# Swaps in an antibody Fv against an ABM domain-containing protein

The target was an ABM domain-containing protein from Actinomycetota.

Target sequence: MYARVSTIQGPTDRMDEGIDTMRENILPAVKQIDGFKGVLNLIDRQTGKGLVVTLWETEEALKTSEEQANQLRRQAAESIGATSEPTVERYEVAMYEVEAPITV

Starting Fv, numbered sequentially along each chain: VH: DVKLQESGGGSVKLGGSLKLSCVVSGFTFSGTQMSWVRQTPEKRLELVAVINDIVNLKYYPDNVKGRFTISRDNAENTLYLQMSSLKSEDTALYYCARGKPGLVRLAYWGQGTSVTVSS VL: DIQLTQSPASLAVSLGQRATISCRASQSVYKYGADLLHWYQHKPGQPPKLLIKYASRLESGVPARFSGSGSGTDFTLNIHPVEEEDTATYYCQHSDFLYATFGGGTKLEIK

A model of the two together, with the target as the first chain:
């Protein structure tokens, strides 16, 4: 299993617009891409930093989703008025453990 | 400023065809999900087509599926709706619409273009 | 598919009073941590305008006299105090990925 980690920095008072974008656009769209396994959206309301972690079944799925991910990231950055260029990192998932689905 | 301008409406006979256009500006069009919504003479709002070219998907409700085709030209910043086999119930004001930047809810709408289907 | 039933179909409200509009969904609209139910205002000669998102969150630039409530299947739009400029048709909408349905609309008149 592989992960793409996108880091987006924006104004602290626009974090809810980022969550709306994830709910309405990014999550539904990325779920249509073959090999998608999950997503975590992490936010720091004090700094305006957000992370989006997407999980992919294979390294090939991670690679073939790259252009679609770039477009979705650009839309997310625009929605919150990102103050710097988003960064992207790629990882192999060494361990995955979740107790039970939660509602956030 | 986000601007959406529809054109191509008019009067057409039953079973006829018509192609609507929507020229857009003020946002990055490529990859942005776009919609066509119509208001019927009874003042009902109906979604008639959606296109998302990030995932290469289109949606049509059953009452227009097979008769309507949504498409886009990203180089010309133009959204299209090809309507065929037109029926009297297709008489409506047709809007081009999109969400705010990064949002899919329909926050930006054009002025609409009128389509009248007559016998 | 989710069907939305609005009531009443029309209402007349005195200036300064409260208008209450109901929207009922045929099944829950709760998904991705929110109620995917929104409210629009449509005035003749203008495009529709988004008022409220996610049942209760006011869209930027919308006056605070508009408010929304409800969850799951039953939702309410309130306008208090009603102003003359609020004469319009109001629609609830459910949206999901590539999908949206609208309620039948409620015409508000100021008497």
């Amino acid at each position: 299993m592989y992960a793409r980690v996108s880091t987006i920095q924006g104004p602290t008072d626009r974090m809810d617009e980022g969550i709306d974008t994830m709910r309405e656009n990014i999550l539904p769209a990325v779920k249509q891409i073959d090999g998608f396994k999950g997503v975590l959206n992490l936010i720091d309301r004090q700094t305006g930093k957000g992370l989006v972690v997407t999980l992919w079944e294979t390294e090939e799925a991670l690679k073939t989703s790259e252009e679609q991910a770039n477009q979705l990231r650009r839309q997310a950055a625009e929605s919150i008025g990102a103050t710097s260029e988003p960064t992207v990192e790629r990882y192999e998932v060494a361990m995955y453990e979740v107790e039970a689905p939660i509602t956030v | 400023d986000v601007k959406l301008q529809e054109s191509g409406g008019g009067s057409v006979k039953l079973g006829g065809s018509l192609k609507l256009s929507c020229v857009v500006s003020g946002f990055t069009f490529s990859g942005t999900q776009m919609s066509w919504v119509r208001q019927t003479p009874e003042k009902r709002l109906e979604l008639v087509a959606v296109i998302n070219d990030i995932v290469n998907l289109k949606y049509y409700p059953d009452n227009v599926k097979g008769r309507f085709t949504i498409s886009r030209d990203n180089a010309e910043n133009t959204l299209y709706l090809q309507m065929s086999s037109l029926k009297s119930e297709d008489t409506a004001l047709y809007y081009c619409a999109r969400g705010k930047p990064g949002l899919v809810r329909l926050a930006y709408w054009g002025q609409g273009t009128s389509v009248t289907v007559s016998s | 598919d989710i069907q939305l039933t609005q009531s009443p179909a029309s209402l007349a409200v005195s200036l300064g009073q409260r208008a209450t509009i109901s929207c009922r969904a045929s099944q829950s609209v709760y998904k991705y941590g929110a109620d995917l139910l929104h409210w629009y205002q449509h005035k003749p000669g203008q495009p529709p305008k988004l008022l409220i998102k996610y049942a209760s969150r006011l869209e930027s630039g919308v006056p605070a006299r508009f408010s929304g409530s409800g969850s799951g299947t039953d939702f309410t739009l309130n306008i208090h105090p009603v102003e003359e400029e609020d004469t319009a048709t109001y629609y609830c909408q459910h949206s999901d990925f590539l999908y949206a349905t609208f309620g039948g609309g409620t015409k508000l008149e100021i008497k």

All structures and binding outcomes here were computed, with no measurements behind them.

## Design 1: heavy Gly31Ala + light Tyr32Phe

The Gly31Ala + Tyr32Phe variant's predicted binding fell far below that of the starting Fv, which remained the running best. Heavy Gly31 had made a backbone hydrogen bond to target Gln75, and light Tyr32 had rested against target Arg23, Leu27 and Pro28. The variant could not be placed reliably, leaving the cause unresolved.

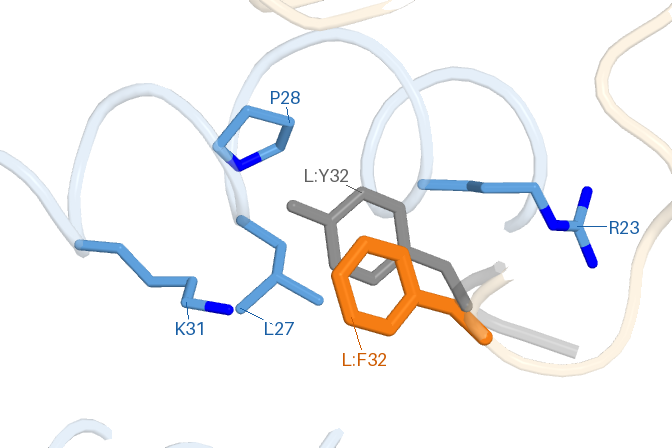
Light Tyr32Phe overlaid on the earlier pose near target Arg23, Leu27, Pro28 and Lys31, with the old side chain gray, the new orange and target residues blue. Dashes in these pictures mark polar contacts in a single prediction; the text counts only contacts that most of the models share.

## Design 2: heavy Thr32Arg + Gly102Leu

With Thr32Arg + Gly102Leu, modelled binding appeared greatly diminished. Both original heavy residues had grazed target Gln75. Larger side chains may not have fitted, but no dependable pose emerged to show it.

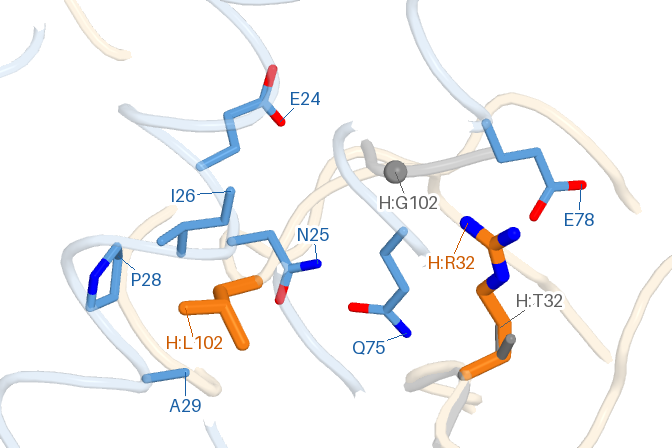
Heavy Thr32Arg + Gly102Leu overlaid on the earlier pose near target Asn25, Gln75 and Glu78.

## Design 3: heavy Ser30Asp + Val104Thr

The Ser30Asp + Val104Thr variant was expected to bind far more strongly and became the running best. Heavy Val104 had simply leaned on target Glu24. Threonine, similar in shape but carrying a hydroxyl, formed hydrogen bonds with Glu24, including its backbone, and settled against target Asn25. New hydrogen bonds also joined heavy Pro101 to target Ser79, heavy Gly102 to target Asn25, and light Tyr32 to target Lys31, although light Lys53 lost its salt bridge to target Asp20.

Heavy position 30 stayed peripheral, so threonine seemed the likelier contributor, though neither swap was tested alone.

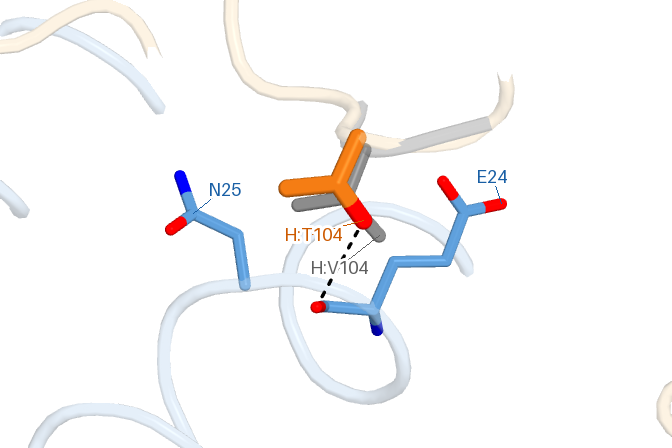
Heavy Val104Thr beside target Glu24 and Asn25.

## Design 4: heavy Phe27Tyr

The Phe27Tyr variant outperformed the running best in predicted binding and was carried forward. Phenylalanine had made no lasting target contact, whereas tyrosine just reached target Glu78. Its hydroxyl may have suited that polar edge, but so faint a contact hardly explained the gain, especially as heavy Gly102 lost its bond to target Asn25.

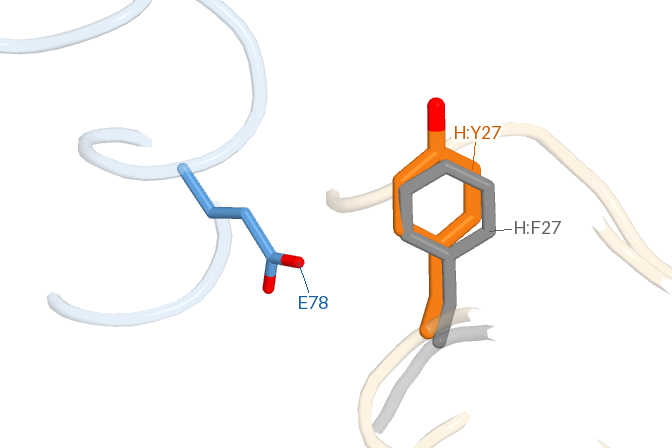
Heavy Phe27Tyr beside target Glu78.

## Design 5: heavy Thr28Asp + Asn52Ser + Ile54Phe

With Thr28Asp + Asn52Ser + Ile54Phe, computed binding dropped sharply. Heavy Asp28 put a negative charge near target Glu78, and heavy Ser52 lost a faint contact with target Asn25. Heavy Phe54 still lay against target Gln68, Gln71 and Leu72, but lacked isoleucine's backbone hydrogen bond to Gln68. Heavy Pro101 also lost its hold on target Glu78 and Ser79. Repulsion and added bulk were both plausible causes.

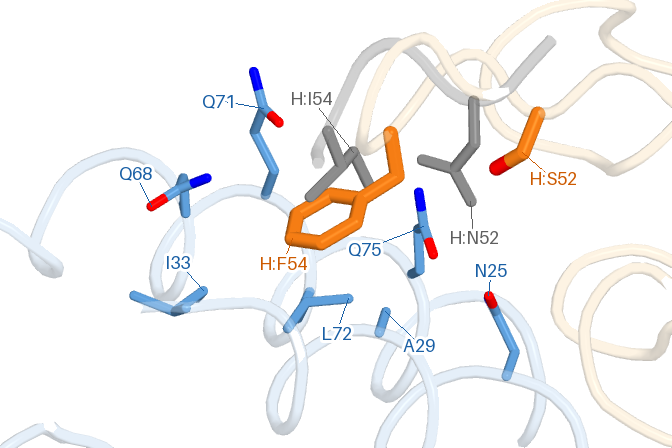
Heavy Asn52Ser + Ile54Phe near target Asn25, Gln68, Gln71 and Leu72.

## Design 6: light Arg57Gln

The Arg57Gln variant was predicted to bind on par with the running best and was not kept. Arginine had formed a salt bridge with target Asp20 while sitting near the like charge of target Arg23. Glutamine removed both interactions, and light Lys53 regained its bridge to Asp20, so the effects may have cancelled.

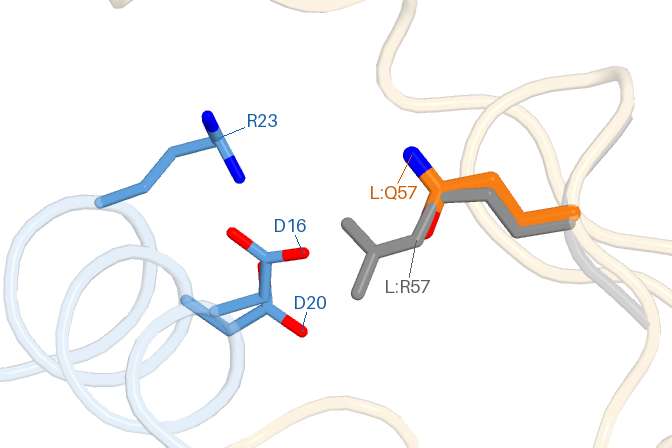
Light Arg57Gln near target Asp16, Asp20 and Arg23.

## Design 7: heavy Gly102Asn + heavy Leu103Ile + light Tyr54Lys

The Gly102Asn + Leu103Ile + Tyr54Lys variant badly underperformed the running best in modelled binding. Light Lys54 formed salt bridges with target Asp20 and Glu24 but lacked tyrosine's contact with target Arg23. Heavy Asn102 hydrogen-bonded to target Glu24 and Asn25, and heavy residue 103 shifted from target Asp20, Thr21 and Glu24 to Asn25. Meanwhile, heavy Pro101 let go of target Glu78 and Ser79, and heavy Thr104 lost its backbone bond to Glu24. The new polar contacts apparently could not offset a reseated heavy CDR3 loop.

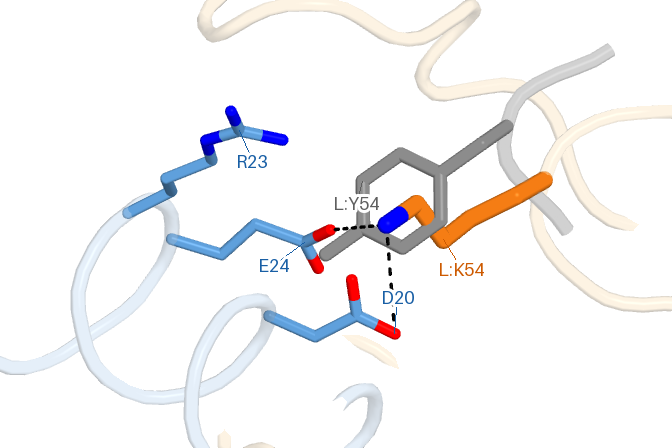
Light Tyr54Lys beside target Asp20, Arg23 and Glu24.

## Design 8: heavy Thr28Arg + Ile54Thr

With Thr28Arg + Ile54Thr, predicted binding appeared much weaker. Heavy Arg28 turned a glancing contact with target Glu78 into a salt bridge, but also approached the positive target Arg74. Heavy Thr54 kept the backbone bond to target Gln68 and added hydrogen bonds to target Gln71 and Gln75, yet packed only against Leu72. Repulsion or reduced nonpolar contact may have outweighed the additions.

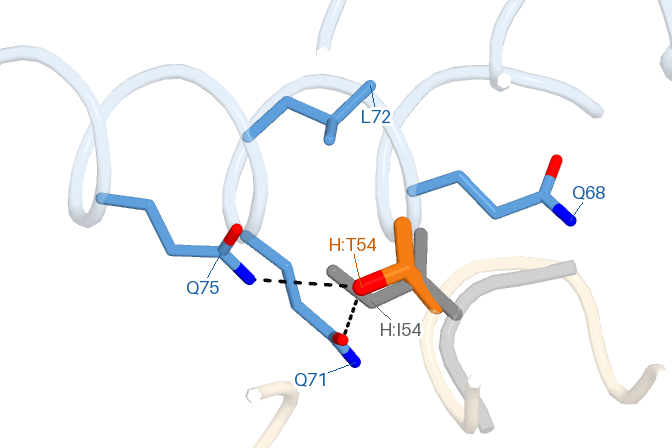
Heavy Ile54Thr among target Gln68, Gln71, Leu72 and Gln75.

## Design 9: heavy Leu103Trp

The Leu103Trp variant was expected to bind far more weakly than the running best. Leucine had covered target Asp20, Thr21 and Glu24, whereas tryptophan lay against target Asn25, Ala29 and Leu72. Despite new hydrogen bonds, heavy Pro101 and Thr104 lost the same contacts as in design 7. This lone swap suggested that a large ring here forced the loop into a poorer position.

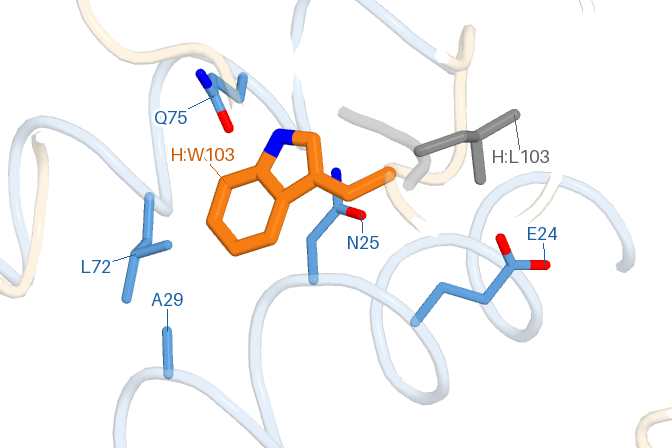
Heavy Leu103Trp near target Asn25, Ala29 and Leu72, with the old binder overlaid on the new pose.

## Design 10: heavy Pro101Gly + light Tyr32Arg

The Pro101Gly + Tyr32Arg variant's computed binding trailed the running best by a wide margin. Heavy Gly101 made backbone bonds to target Asn25 and Glu78 but gave up proline's packing, and presumably its rigidity. Light Arg32 held target Arg23 while losing Leu27, Pro28 and Lys31. New links from heavy Tyr27 and Arg98 to target Glu78 did not compensate.

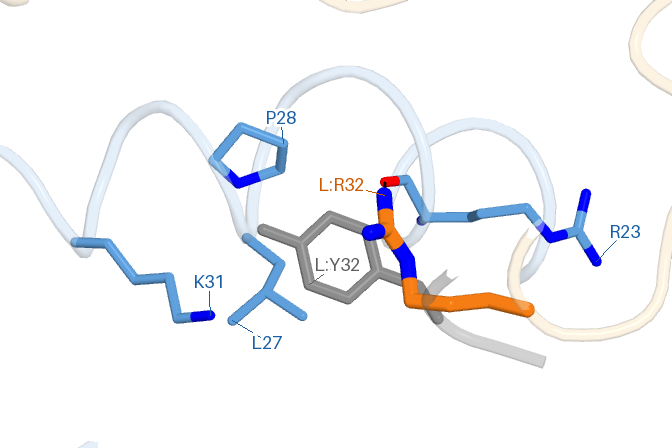
Light Tyr32Arg near target Arg23, Leu27, Pro28 and Lys31.

## Design 11: heavy Thr28Lys + Val55Glu

With Thr28Lys + Val55Glu, modelled binding appeared severely reduced. Heavy Thr28 had skimmed target Glu78, and heavy Val55 had nestled against target Ala29 and Gln32. Burying a charge in valine's place could have been costly, though no trustworthy pose was available to check.

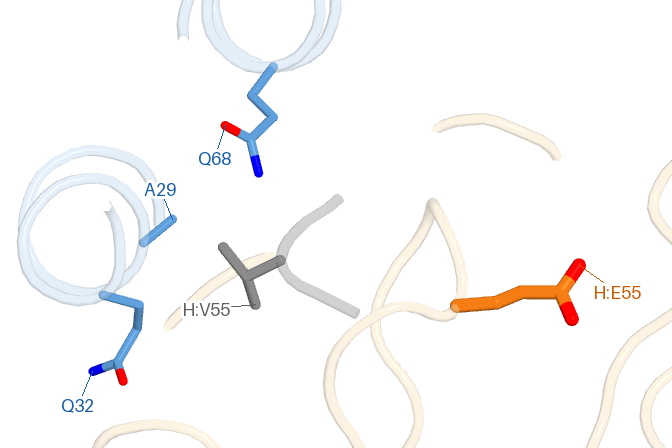
Heavy Val55Glu overlaid on the earlier pose near target Ala29, Gln32 and Gln68.

## Design 12: light Lys31Trp + Gly33Lys

The Lys31Trp + Gly33Lys variant was predicted to bind more weakly than the running best. Both original residues had only brushed target Arg23. Light Trp31 now engaged it, and light Lys33 reached target Val104. Between them, light Tyr32 lost its packing with Arg23 and its hydrogen bond to target Lys31, perhaps a poor exchange.

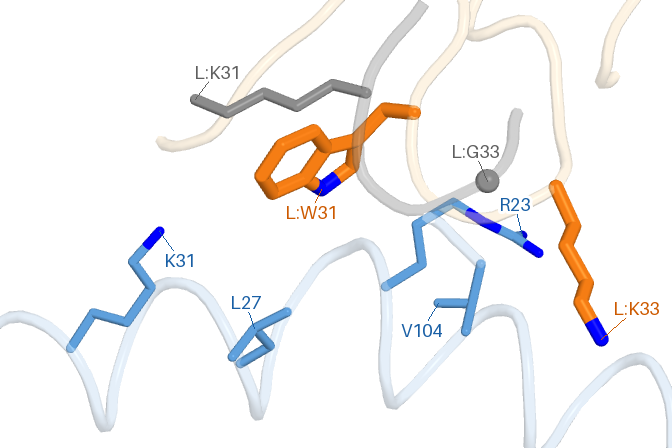
Light Lys31Trp + Gly33Lys near target Arg23, Lys31 and Val104.

## Design 13: heavy Gly31Leu + heavy Gly102Ile + light Phe97Glu

The Gly31Leu + Gly102Ile + Phe97Glu variant fell far short of the running best in predicted binding. Two heavy glycines near target Gln75 gained branched side chains, and a carboxylate replaced the light-chain ring that had covered target Pro28 and Ala29. With the pose uncertain, crowding and lost hydrophobic contact remained conjectures.

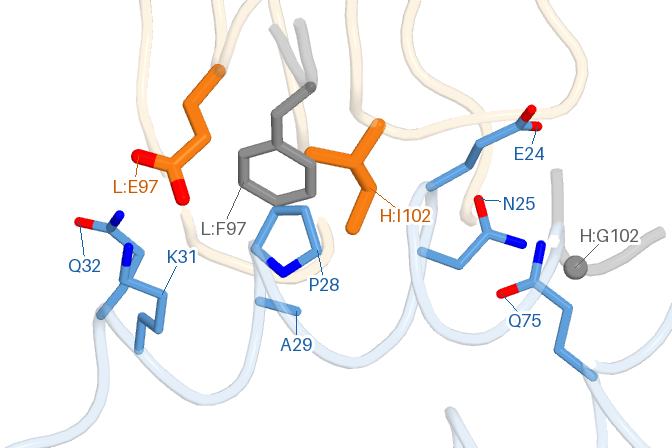
Heavy Gly102Ile + light Phe97Glu with target Asn25, Pro28, Ala29 and Gln75.

## Design 14: heavy Ile54Tyr + heavy Thr104Ser + light Ala34Glu

With Ile54Tyr + Thr104Ser + Ala34Glu, computed binding appeared greatly diminished. Heavy Tyr54 lost target Gln68 and hydrogen-bonded to target Gln75, which parted from heavy Gly31. Heavy Pro101 again released target Glu78 and Ser79. Heavy Ser104 preserved the bonds to target Glu24, and light Glu34 still touched target Arg23, so tyrosine was the main suspect, though unproven.

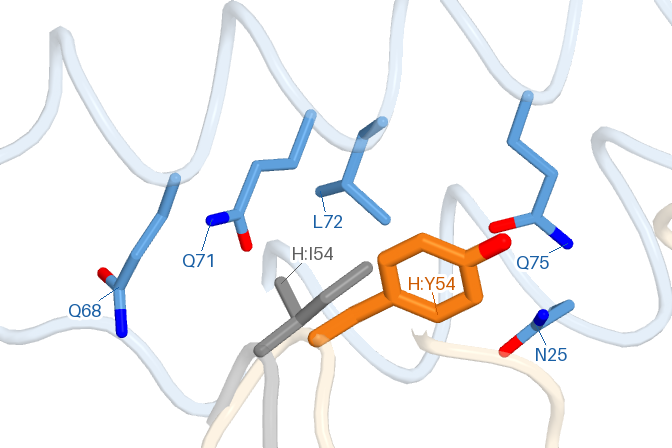
Heavy Ile54Tyr near target Gln68, Gln71, Leu72 and Gln75.

## Design 15: heavy Leu103Gly + heavy Arg105Lys + light Ser95Gln

The Leu103Gly + Arg105Lys + Ser95Gln variant was expected to bind more strongly and became the running best. Heavy Gly103 shed nearly all of leucine's contacts, and heavy Lys105 kept the salt bridge and backbone bond to target Glu24 while dropping target Asp20. Light position 95 stayed clear of the target. Heavy Gly102 recovered its bond to target Asn25, while heavy Pro101 lost target Ser79 but retained Glu78. Glycine may have let the loop relax, although the contacts alone did not explain the gain.

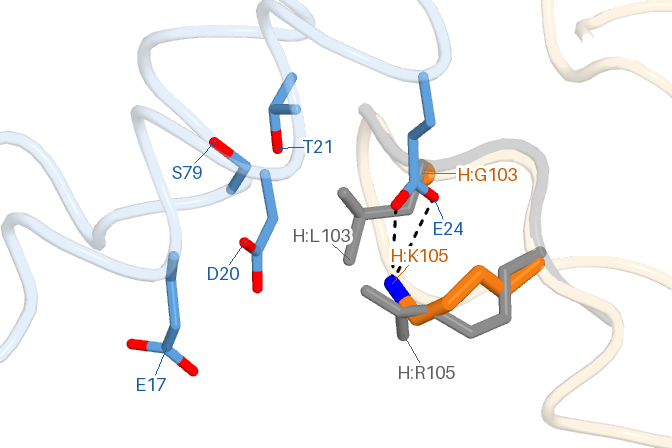
Heavy Leu103Gly + Arg105Lys near target Asp20, Thr21 and Glu24.

## Design 16: heavy Gly31Asn + light Tyr32Trp + light Arg57His

With Gly31Asn + Tyr32Trp + Arg57His, modelled binding underperformed the running best. Heavy Asn31 lost the backbone bond to target Gln75. Light Trp32 retained tyrosine's packing but touched target Lys31 without a hydrogen bond. Light His57 gave up target Asp20, a loss tolerated in design 6, which pointed tentatively to the other two swaps.

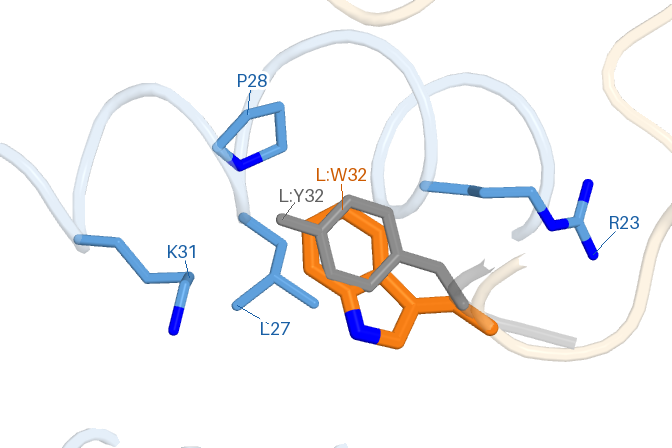
Light Tyr32Trp beside target Arg23, Leu27, Pro28 and Lys31.

## Final design: heavy Phe27Tyr + Ser30Asp + Leu103Gly + Val104Thr + Arg105Lys, with light Ser95Gln

Design 15 was the overall best, with a confidently modelled interface and predicted binding far stronger than at the start.

Final Fv: VH: DVKLQESGGGSVKLGGSLKLSCVVSGYTFDGTQMSWVRQTPEKRLELVAVINDIVNLKYYPDNVKGRFTISRDNAENTLYLQMSSLKSEDTALYYCARGKPGGTKLAYWGQGTSVTVSS VL: DIQLTQSPASLAVSLGQRATISCRASQSVYKYGADLLHWYQHKPGQPPKLLIKYASRLESGVPARFSGSGSGTDFTLNIHPVEEEDTATYYCQHQDFLYATFGGGTKLEIK

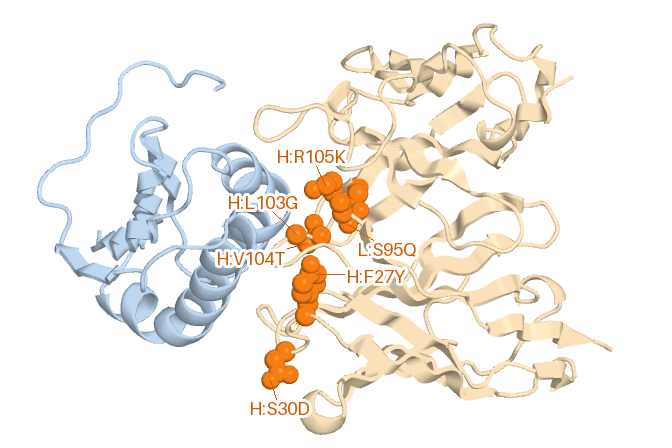
The final complex, with the target pale blue, the binder pale orange and side chains changed from the start as orange spheres.

## What the predictions favored

The predictions favored a compact heavy CDR3 against target Glu24 and Asn25: glycines at 102 and 103, a small hydroxyl-bearing threonine at 104 and a positive side chain at 105, with heavy Pro101 resting on target Glu78. Nearby, they favored heavy Gly31 at target Gln75, aliphatic heavy Ile54 against target Gln68 and Leu72, and heavy Val55 against target Ala29 and Gln32. Tyrosine was preferred to phenylalanine at heavy 27.

On the light chain, the best designs kept their aromatics: Tyr32 spanning target Arg23 to Lys31, Tyr54 beside target Asp20 and Glu24, and Phe97 over target Pro28 and Ala29. Light Arg57 was replaceable by glutamine.

The clearest thing to avoid was tryptophan at heavy 103. Enlarging heavy Gly31 or Gly102, replacing heavy Ile54, and putting charges at heavy 28, heavy 55 or those light aromatics also accompanied weaker predicted binding, though only in combined swaps. Extra salt bridges or hydrogen bonds did not rescue designs that pulled heavy Pro101 off target Glu78.